The target is a ribosomal protein L7Ae/L30e/S12e/Gadd45 domain-containing protein from Thermoprotei.

Target sequence: MVRGMSWYVNYLANTLRRKYGVLGRVAARYVKAGFSVRVLKDVIVAQGKGMKYVITAAENPKEAVRLGSRVIEVAGKLGGVPVVALYGRARWGPIIGELRGIGVRVKLVRG

Starting antibody Fv, with heavy (HC) and light (LC) chains each numbered sequentially: VH: EVQLVQSGAEVKKPGESLKISCKGSGYDFTDSAIGWVRQMPGKGLEWMGIIFLSDSDTRYSPSFQGQVTISADKSISTAYLQWSSLKASDTAMYYCARLGVIVDDKSFWGQGTLVTVSS VL: DIQMTQSPSSLSASVGDRVTITCRASQSIRSFLNWYQQKPGKAPKLLIYAASSLQSGVPSRFSGSGSGTDFTLTISSLQPEDFATYYCQQFGYDPLTFGQGTKVEVK

Structure prediction before any mutation:
């Protein structure tokens, strides 16, 4: 049986949610998945499981492609895999293919 | 600049009480956790407990439950470790540590407080 | 409680050696493991966060790997300032626990 996470891990996740809005809520999911997480201005750097991910969060399709281009640039500088987290209940379908076409990984968060 | 500054070394007799302090500066003290770690002479590190400063929730390792009290005074950014009745076996170095704040990657430890309990 | 067992308890090494220290958890701790360095009379210093993330200001000769129960700290080319005691510490499950330490000594 898998134990529930420590109070300390939950504290870290809650701190991210309080401080960084949507980006923080995405970061908290990475913390709970066992990643080391840093918040750098408008991106998250998550390291773990042999990977480094550079993640931004889009709340609507209008900004998602711009954020995708931005995160590719930042990930190139940091040596990581660019990810756009699509946060919330927008209609994401049309944009997912476009994001993948420019070389960004896509993560749906609270679809 | 983030710092944790601990109170000075103590020489005590068995049965005396003691309260040592850990004062934080350079960060939002209430948006963090402070842990206490014991290191007996020549021995390894032992986790004693944590205080979560946002809600004052305190968690003890089983070996230390009922043996010490961890507390904080948020108004002066200070955490405390206290004994009601010291034993010779309490002789050790005691560290406070700020448990990682994800945005600030850096671990911060106090300089340590040496407590010597002897007749 | 989750027991953390380090191997070896001590080792002798020369400057330039590759040093490997292992840490085994009594249960899976996923990647919730830190590595610390401690020199005599000084507070511990965090080297590696969450199994593999190198802290800022820590030389790149330090690396960490592993997940689940088996973890490794590696120093690729030991330097004079690396003679110290190293501790692993799990933070995934309550209570937080340290390994017993590994002392790296001059050969």
């Amino acid at each position: 049986m898998v134990r529930g996470m420590s109070w300390y891990v939950n504290y870290l996740a809650n701190t991210l949610r309080r401080k960084y809005g949507v980006l923080g809520r995405v970061a908290a999911r990475y913390v709970k998945a066992g990643f080391s997480v840093r918040v750098l201005k408008d991106v998250i750097v998550a390291q773990g499981k042999g990977m480094k991910y550079v993640i931004t969060a889009a709340e609507n399709p209008k900004e998602a492609v711009r954020l995708g281009s931005r995160v590719i640039e930042v990930a190139g500088k940091l040596g990581g895999v660019p990810v756009v987290a699509l946060y919330g209940r927008a209609r994401w379908g049309p944009i997912i293919g476009e994001l993948r076409g420019i070389g960004v990984r896509v993560k749906l968060v609270r679809g | 600049e983030v710092q944790l500054v601990q109170s000075g070394a103590e020489v005590k007799k068995p049965g005396e009480s003691l309260k040592i302090s850990c004062k934080g500066s350079g960060y939002d003290f209430t948006d963090s956790a402070i842990g206490w770690v014991r290191q007996m002479p020549g021995k390894g590190l032992e986790w004693m407990g944590i205080i979560f400063l946002s809600d004052s929730d305190t968690r003890y390792s089983p070996s230390f439950q009922g043996q010490v009290t961890i507390s904080a005074d948020k108004s002066i950014s200070t955490a405390y470790l206290q004994w009601s009745s010291l034993k010779a076996s309490d002789t050790a170095m005691y560290y406070c540590a700020r448990l990682g704040v994800i945005v600030d990657d850096k671990s911060f430890w106090g300089q340590g407080t040496l407590v010597t309990v002897s007749s | 409680d989750i027991q953390m067992t380090q191997s070896p308890s001590s080792l002798s090494a020369s400057v330039g050696d590759r040093v490997t220290i292992t840490c085994r958890a009594s249960q899976s701790i996923r990647s919730f493991l830190n590595w610390y360095q401690q020199k005599p009379g000084k507070a511990p210093k965090l080297l590696i966060y969450a199994a593999s993330s190198l802290q800022s200001g820590v030389p790149s000769r330090f690396s960490g790997s592993g997940s689940g129960t088996d973890f490794t700290l590696t120093i690729s080319s030991l330097q004079p300032e690396d003679f110290a005691t190293y501790y692993c510490q799990q933070f995934g499950y309550d209570p937080l626990t340290f390994g017993q330490g590994t002392k790296v000594e001059v050969k």

All structures and binding effects described here are computed predictions, not measurements.

The first mutant, HC D31→H, replaces a CDR-H1 aspartate that forms salt bridges with target R18 and K19. Predicted affinity is essentially unchanged, and the starting design stays. The histidine gives up the salt bridges but hydrogen-bonds through its backbone to target Y11, which may offset the loss.

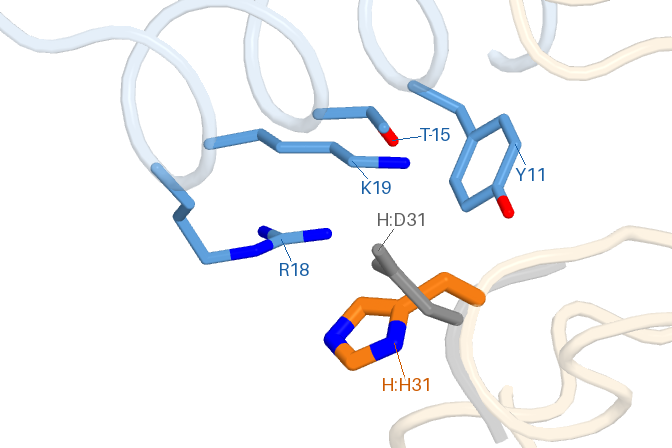
HC D31→H with target Y11, T15, R18 and K19 (old side chain gray, new side chain orange, target residues blue). The close-ups each come from a single predicted structure, whose polar contacts are dashed; the description keeps to bonds found in a majority of the models.

HC D31→Q + LC F32→P + LC S53→N alters the same aspartate, a CDR-L1 ring lying against target M5, V9 and G34, and a CDR-L2 serine hydrogen-bonded to target S36. Predicted affinity decreases sharply, and the mutant is dropped. No reliable complex is modelled. Proline may distort CDR-L1, but its effect cannot be separated from the others.

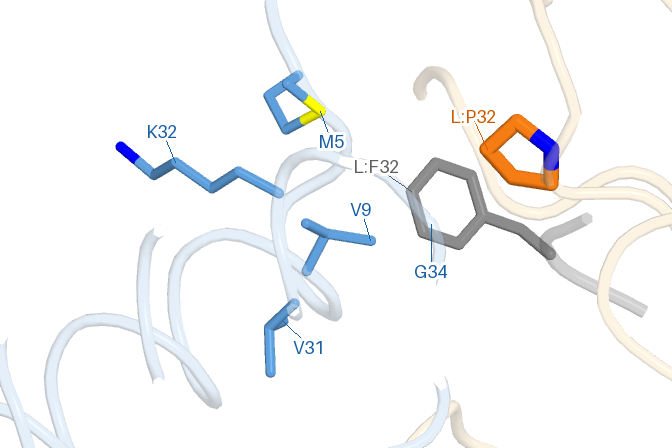
LC F32→P with target M5, V9, V31, K32 and G34.

LC A50→T enlarges a CDR-L2 residue resting against target S36. With predicted affinity about level, alanine is retained. Threonine also reaches target F35, while the hydrogen bond from HC D57 to target W7 disappears. The site seems to tolerate extra bulk without benefiting.

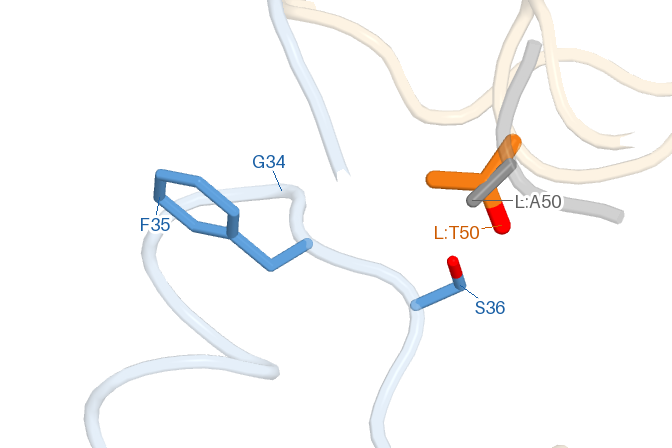
LC A50→T with target G34, F35 and S36.

LC S52→N changes a CDR-L2 residue with no persistent target contact. Predicted affinity hardly moves, and serine stays. Asparagine likewise finds no partner. The HC D57 bond to target W7 is again lost, suggesting that it matters little.

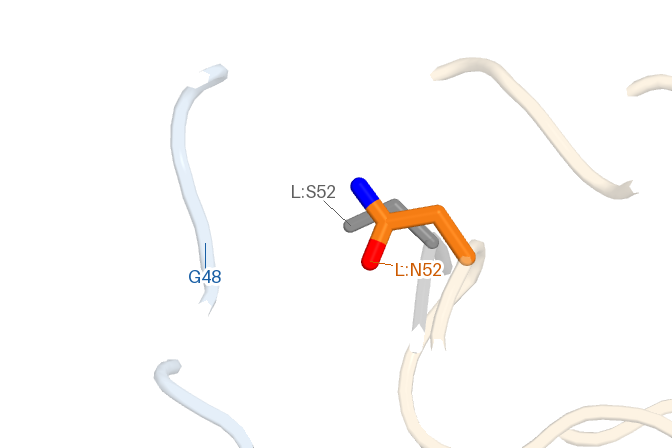
LC S52→N with target G48.

In HC L99→Y + LC F32→R + LC D94→N, the original CDR-H3 leucine contacts target Y8, and the phenylalanine covers target M5, V9 and G34. The CDR-L3 aspartate touches target S6 and hydrogen-bonds to the W7 backbone. Predicted affinity decreases, so none is kept. Tyrosine and asparagine preserve the old contacts, while arginine keeps target V9 and bonds to the V31 and K32 backbones. Despite added HC contacts with target Y11 and L16, the cost may lie in lost packing: arginine leaves target M5 and G34, and LC Y93 also leaves M5.

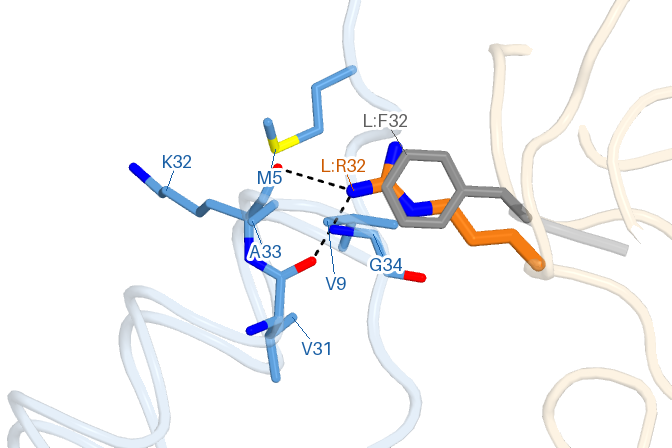
LC F32→R with target M5, V9, V31, K32, A33 and G34.

HC G100→S + LC F91→R changes CDR-H3 and CDR-L3 residues whose backbones hydrogen-bond to target Y8 and S6, respectively. The phenylalanine also lies against target Y8 and V9. A large decrease in predicted affinity rules the pair out, and the binding mode becomes uncertain. Burying a charge or restricting the glycine's backbone could each be responsible.

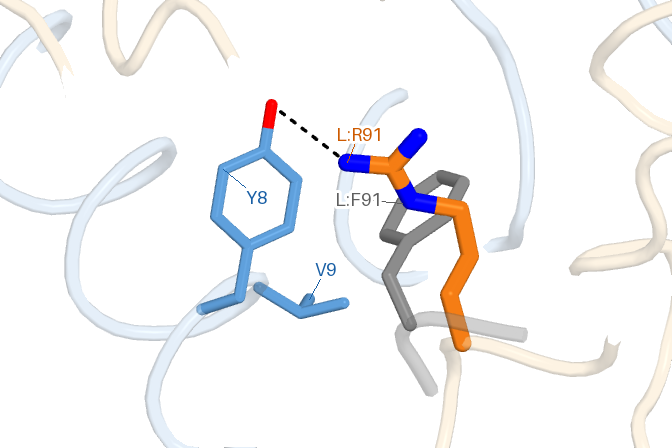
LC F91→R with target Y8 and V9.

HC A33→V + LC F32→N replaces a CDR-H1 alanine that grazes target Y11 and the ring over target M5, V9 and G34. Predicted affinity decreases steeply, and both are set aside. No dependable structure emerges, though a small polar asparagine would plausibly cover this patch poorly.

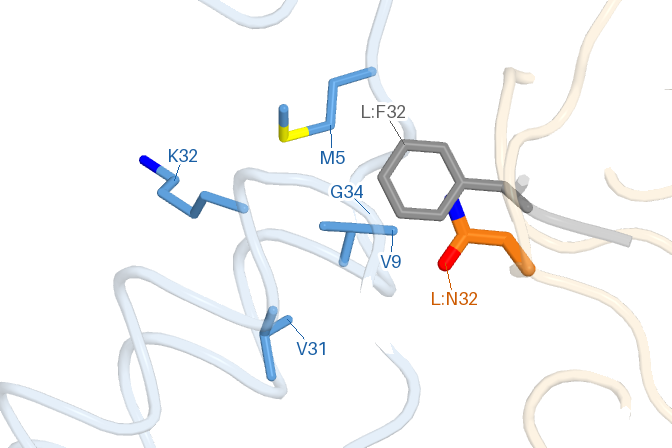
LC F32→N with target M5, V9, V31, K32 and G34.

LC S31→G trims a CDR-L1 residue that only brushes target G34. Predicted affinity increases, making this the best design so far. Glycine's own contact remains marginal, but LC F32 now reaches target K32, and the LC D94 backbone bonds to target R3. Added backbone freedom may let the neighbouring ring settle more closely.

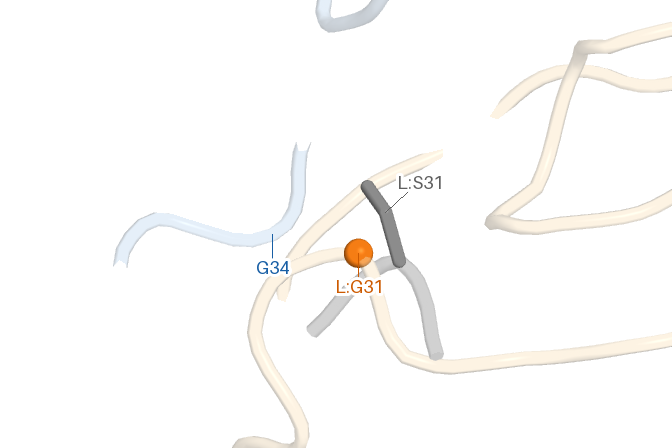
LC S31→G with target G34.

On this background, HC I50→V shortens a CDR-H2 residue in slight contact with target W7 and Y8. Predicted affinity stays much the same, and isoleucine remains. Valine and HC L99 settle against target W7 and HC A33 engages target Y11, but HC R59 leaves W7 and LC F32 leaves target V31. These shifts appear to cancel.

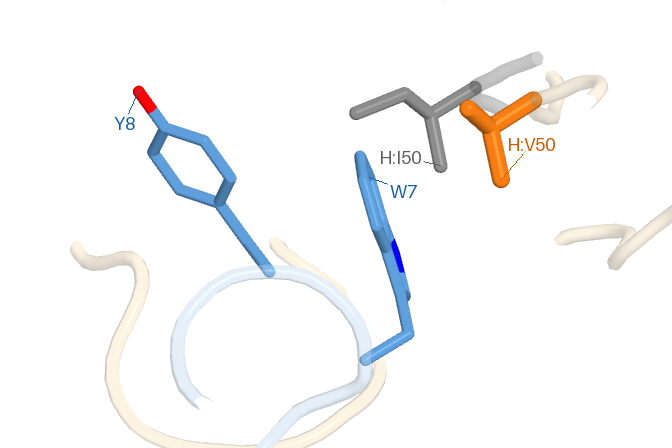
HC I50→V with target W7 and Y8.

HC F52→I removes a CDR-H2 ring that meets target W7, Y8 and Y11. There is no appreciable change in predicted affinity, and the mutation is not adopted. Isoleucine holds target W7 and Y11 but not Y8, while HC A33 gains contact with Y11. Hydrophobic bulk may matter more here than aromaticity.

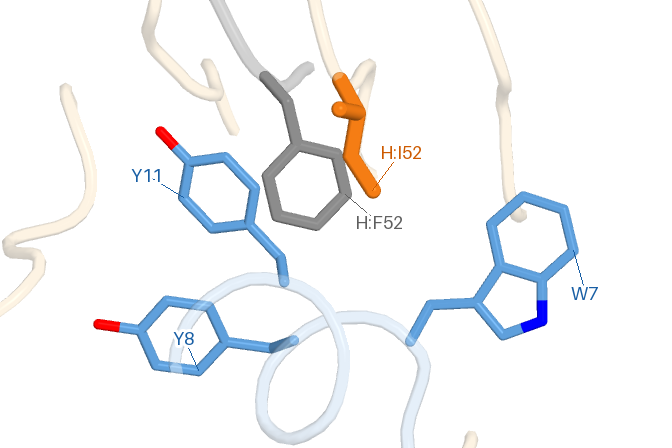
HC F52→I with target W7, Y8 and Y11.

HC V101→M + LC F32→L + LC D94→V alters a CDR-H3 valine against target Y11 and T15, the ring now spanning target M5, V9, V31, K32 and G34, and the aspartate engaging target R3, S6 and W7. Predicted affinity decreases greatly, and the mutant is discarded. The complex cannot be modelled with confidence, so loss of the ring or of the aspartate's hydrogen bonding is only a possible cause.

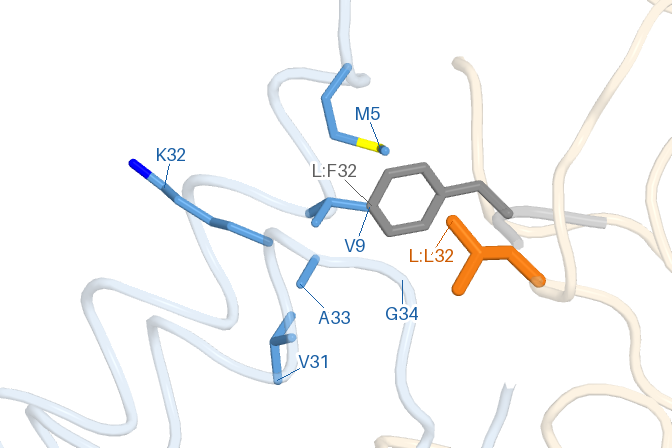
LC F32→L with target M5, V9, V31, K32, A33 and G34.

LC F32→H changes only that ring, which sits between target M5 and V9 and the V31–G34 stretch. Predicted affinity increases, and the histidine joins LC G31 in the best design so far. It loses target M5, keeps V9, K32 and G34, and hydrogen-bonds to the V31 backbone, while LC R30 gains target A33. A polar ring probably suits this helix end because it can both pack and satisfy an exposed carbonyl.

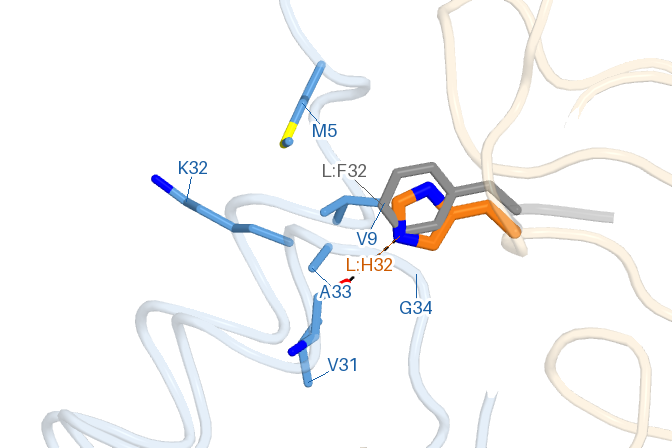
LC F32→H with target M5, V9, V31, K32, A33 and G34.

HC L99→G + LC G31→N + LC G92→V replaces the leucine against target Y8, the glycine skimming target G34, and a CDR-L3 glycine bonded backbone to backbone with target S6. The result is a large decrease in predicted affinity, and nothing is carried forward. Without a trustworthy structure, a cavity beside target Y8 and strain at either former glycine remain conjectures.

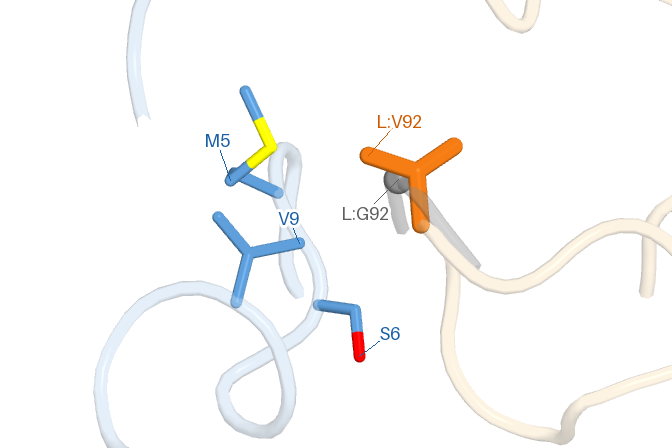
LC G92→V with target M5, S6 and V9.

HC A33→V + HC D55→E + LC F91→Y changes the alanine grazing target Y11, a CDR-H2 aspartate without a stable contact, and the phenylalanine engaging target S6, Y8 and V9. Predicted affinity increases, and all three are kept. Valine fits against target Y8 and Y11, tyrosine preserves the phenylalanine's contacts, and glutamate has no steady partner. New hydrogen bonds link HC D31 to target Y11 and LC H32 to the target G34 backbone. Fuller packing by valine is a plausible but unisolated contribution, since the same mutation accompanies a steep decrease when paired with LC F32→N.

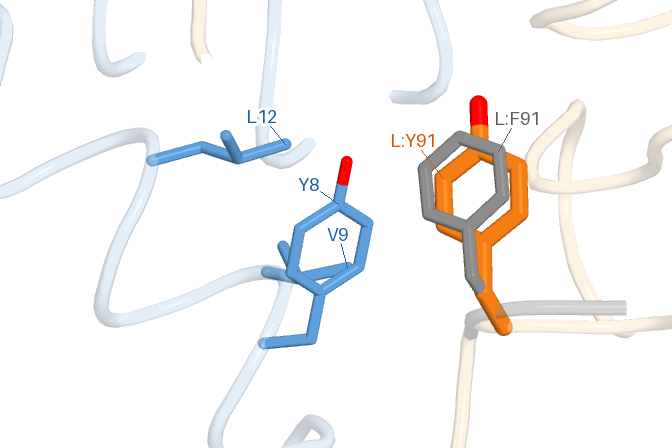
LC F91→Y with target Y8, V9 and L12.

HC V103→E + LC S53→T replaces a CDR-H3 valine lying against target K19 and Y20 and the serine bonded to target S36. An increase in predicted affinity makes this the best design so far. Glutamate forms a salt bridge with target K19, and threonine adds packing to the S36 hydrogen bond, although HC D31 loses its recently gained bond to target Y11. Charge pairing, the added methyl group or both may explain the gain.

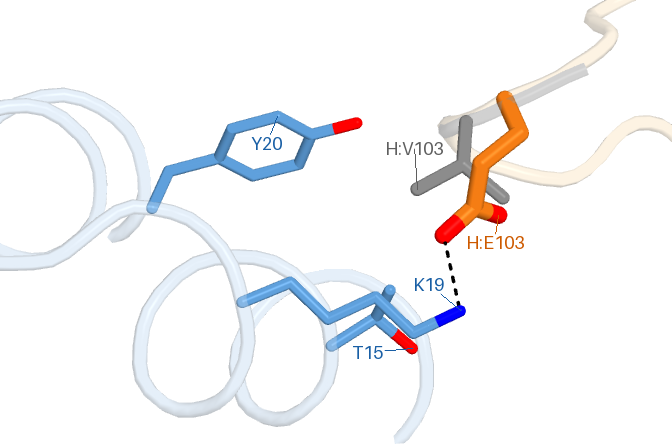
HC V103→E with target T15, K19 and Y20.

HC R59→W + LC G31→T + LC H32→L changes a CDR-H2 arginine against target W7, the glycine near target A33 and G34, and the histidine engaging target V9, V31, K32 and G34. Predicted affinity decreases sharply, and the mutant is rejected. Tryptophan retains target W7 and threonine bonds to the G34 backbone, but leucine touches only G34. Elsewhere, the HC gains contacts with target W7 and R18 and loses some with Y8 and Y11. Losing the histidine's packing and hydrogen bonds probably contributes.

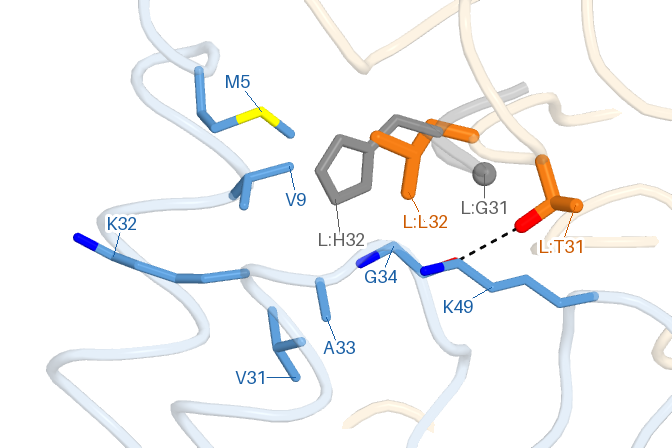
LC G31→T + LC H32→L with target M5, V9, V31, K32, A33, G34 and K49.

The best design overall carries HC A33→V + HC D55→E + HC V103→E + LC S31→G + LC F32→H + LC S53→T + LC F91→Y, and its predicted affinity is far higher than the starting design's.

Final sequence: VH: EVQLVQSGAEVKKPGESLKISCKGSGYDFTDSVIGWVRQMPGKGLEWMGIIFLSESDTRYSPSFQGQVTISADKSISTAYLQWSSLKASDTAMYYCARLGVIEDDKSFWGQGTLVTVSS VL: DIQMTQSPSSLSASVGDRVTITCRASQSIRGHLNWYQQKPGKAPKLLIYAASTLQSGVPSRFSGSGSGTDFTLTISSLQPEDFATYYCQQYGYDPLTFGQGTKVEVK

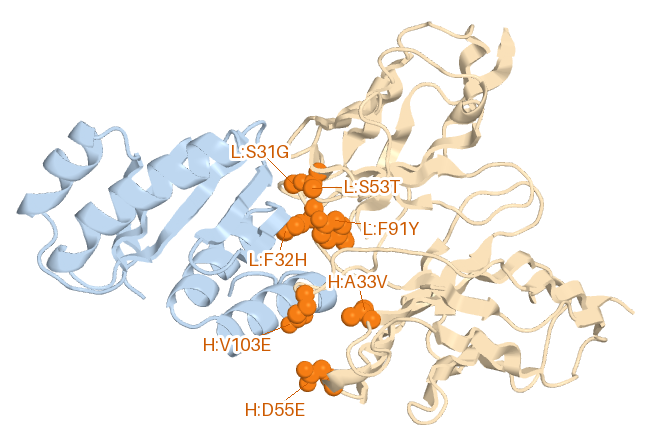
The final complex, with the target pale blue, the binder pale orange and side chains that differ from the start as orange spheres.

For this target, the predictions favor hydrophobic cover over the helical W7, Y8, V9 and Y11. HC V33, HC L99, phenylalanine or isoleucine at HC 52, and an aromatic ring at LC 91 supply it, and HC I102 extends it to target L12, T15 and L16. Backbone hydrogen bonds tie HC G100 to target Y8, and LC Y91 and G92 to target S6, while LC D94 bonds to the target W7 backbone.

The clearest preferences, each supported by a single mutation, are glycine at LC 31 and histidine at LC 32, facing target V31–G34. An acid at HC 103 opposite target K19 and threonine at LC 53 beside target S36 are favored as a pair.

The predictions disfavor combinations that put proline, arginine, asparagine or leucine at LC 32, place arginine at LC 91, strip the side chain from HC 99, or replace the glycines at HC 100, LC 31 and LC 92. These changes appear only alongside other mutations, so their individual costs remain uncertain.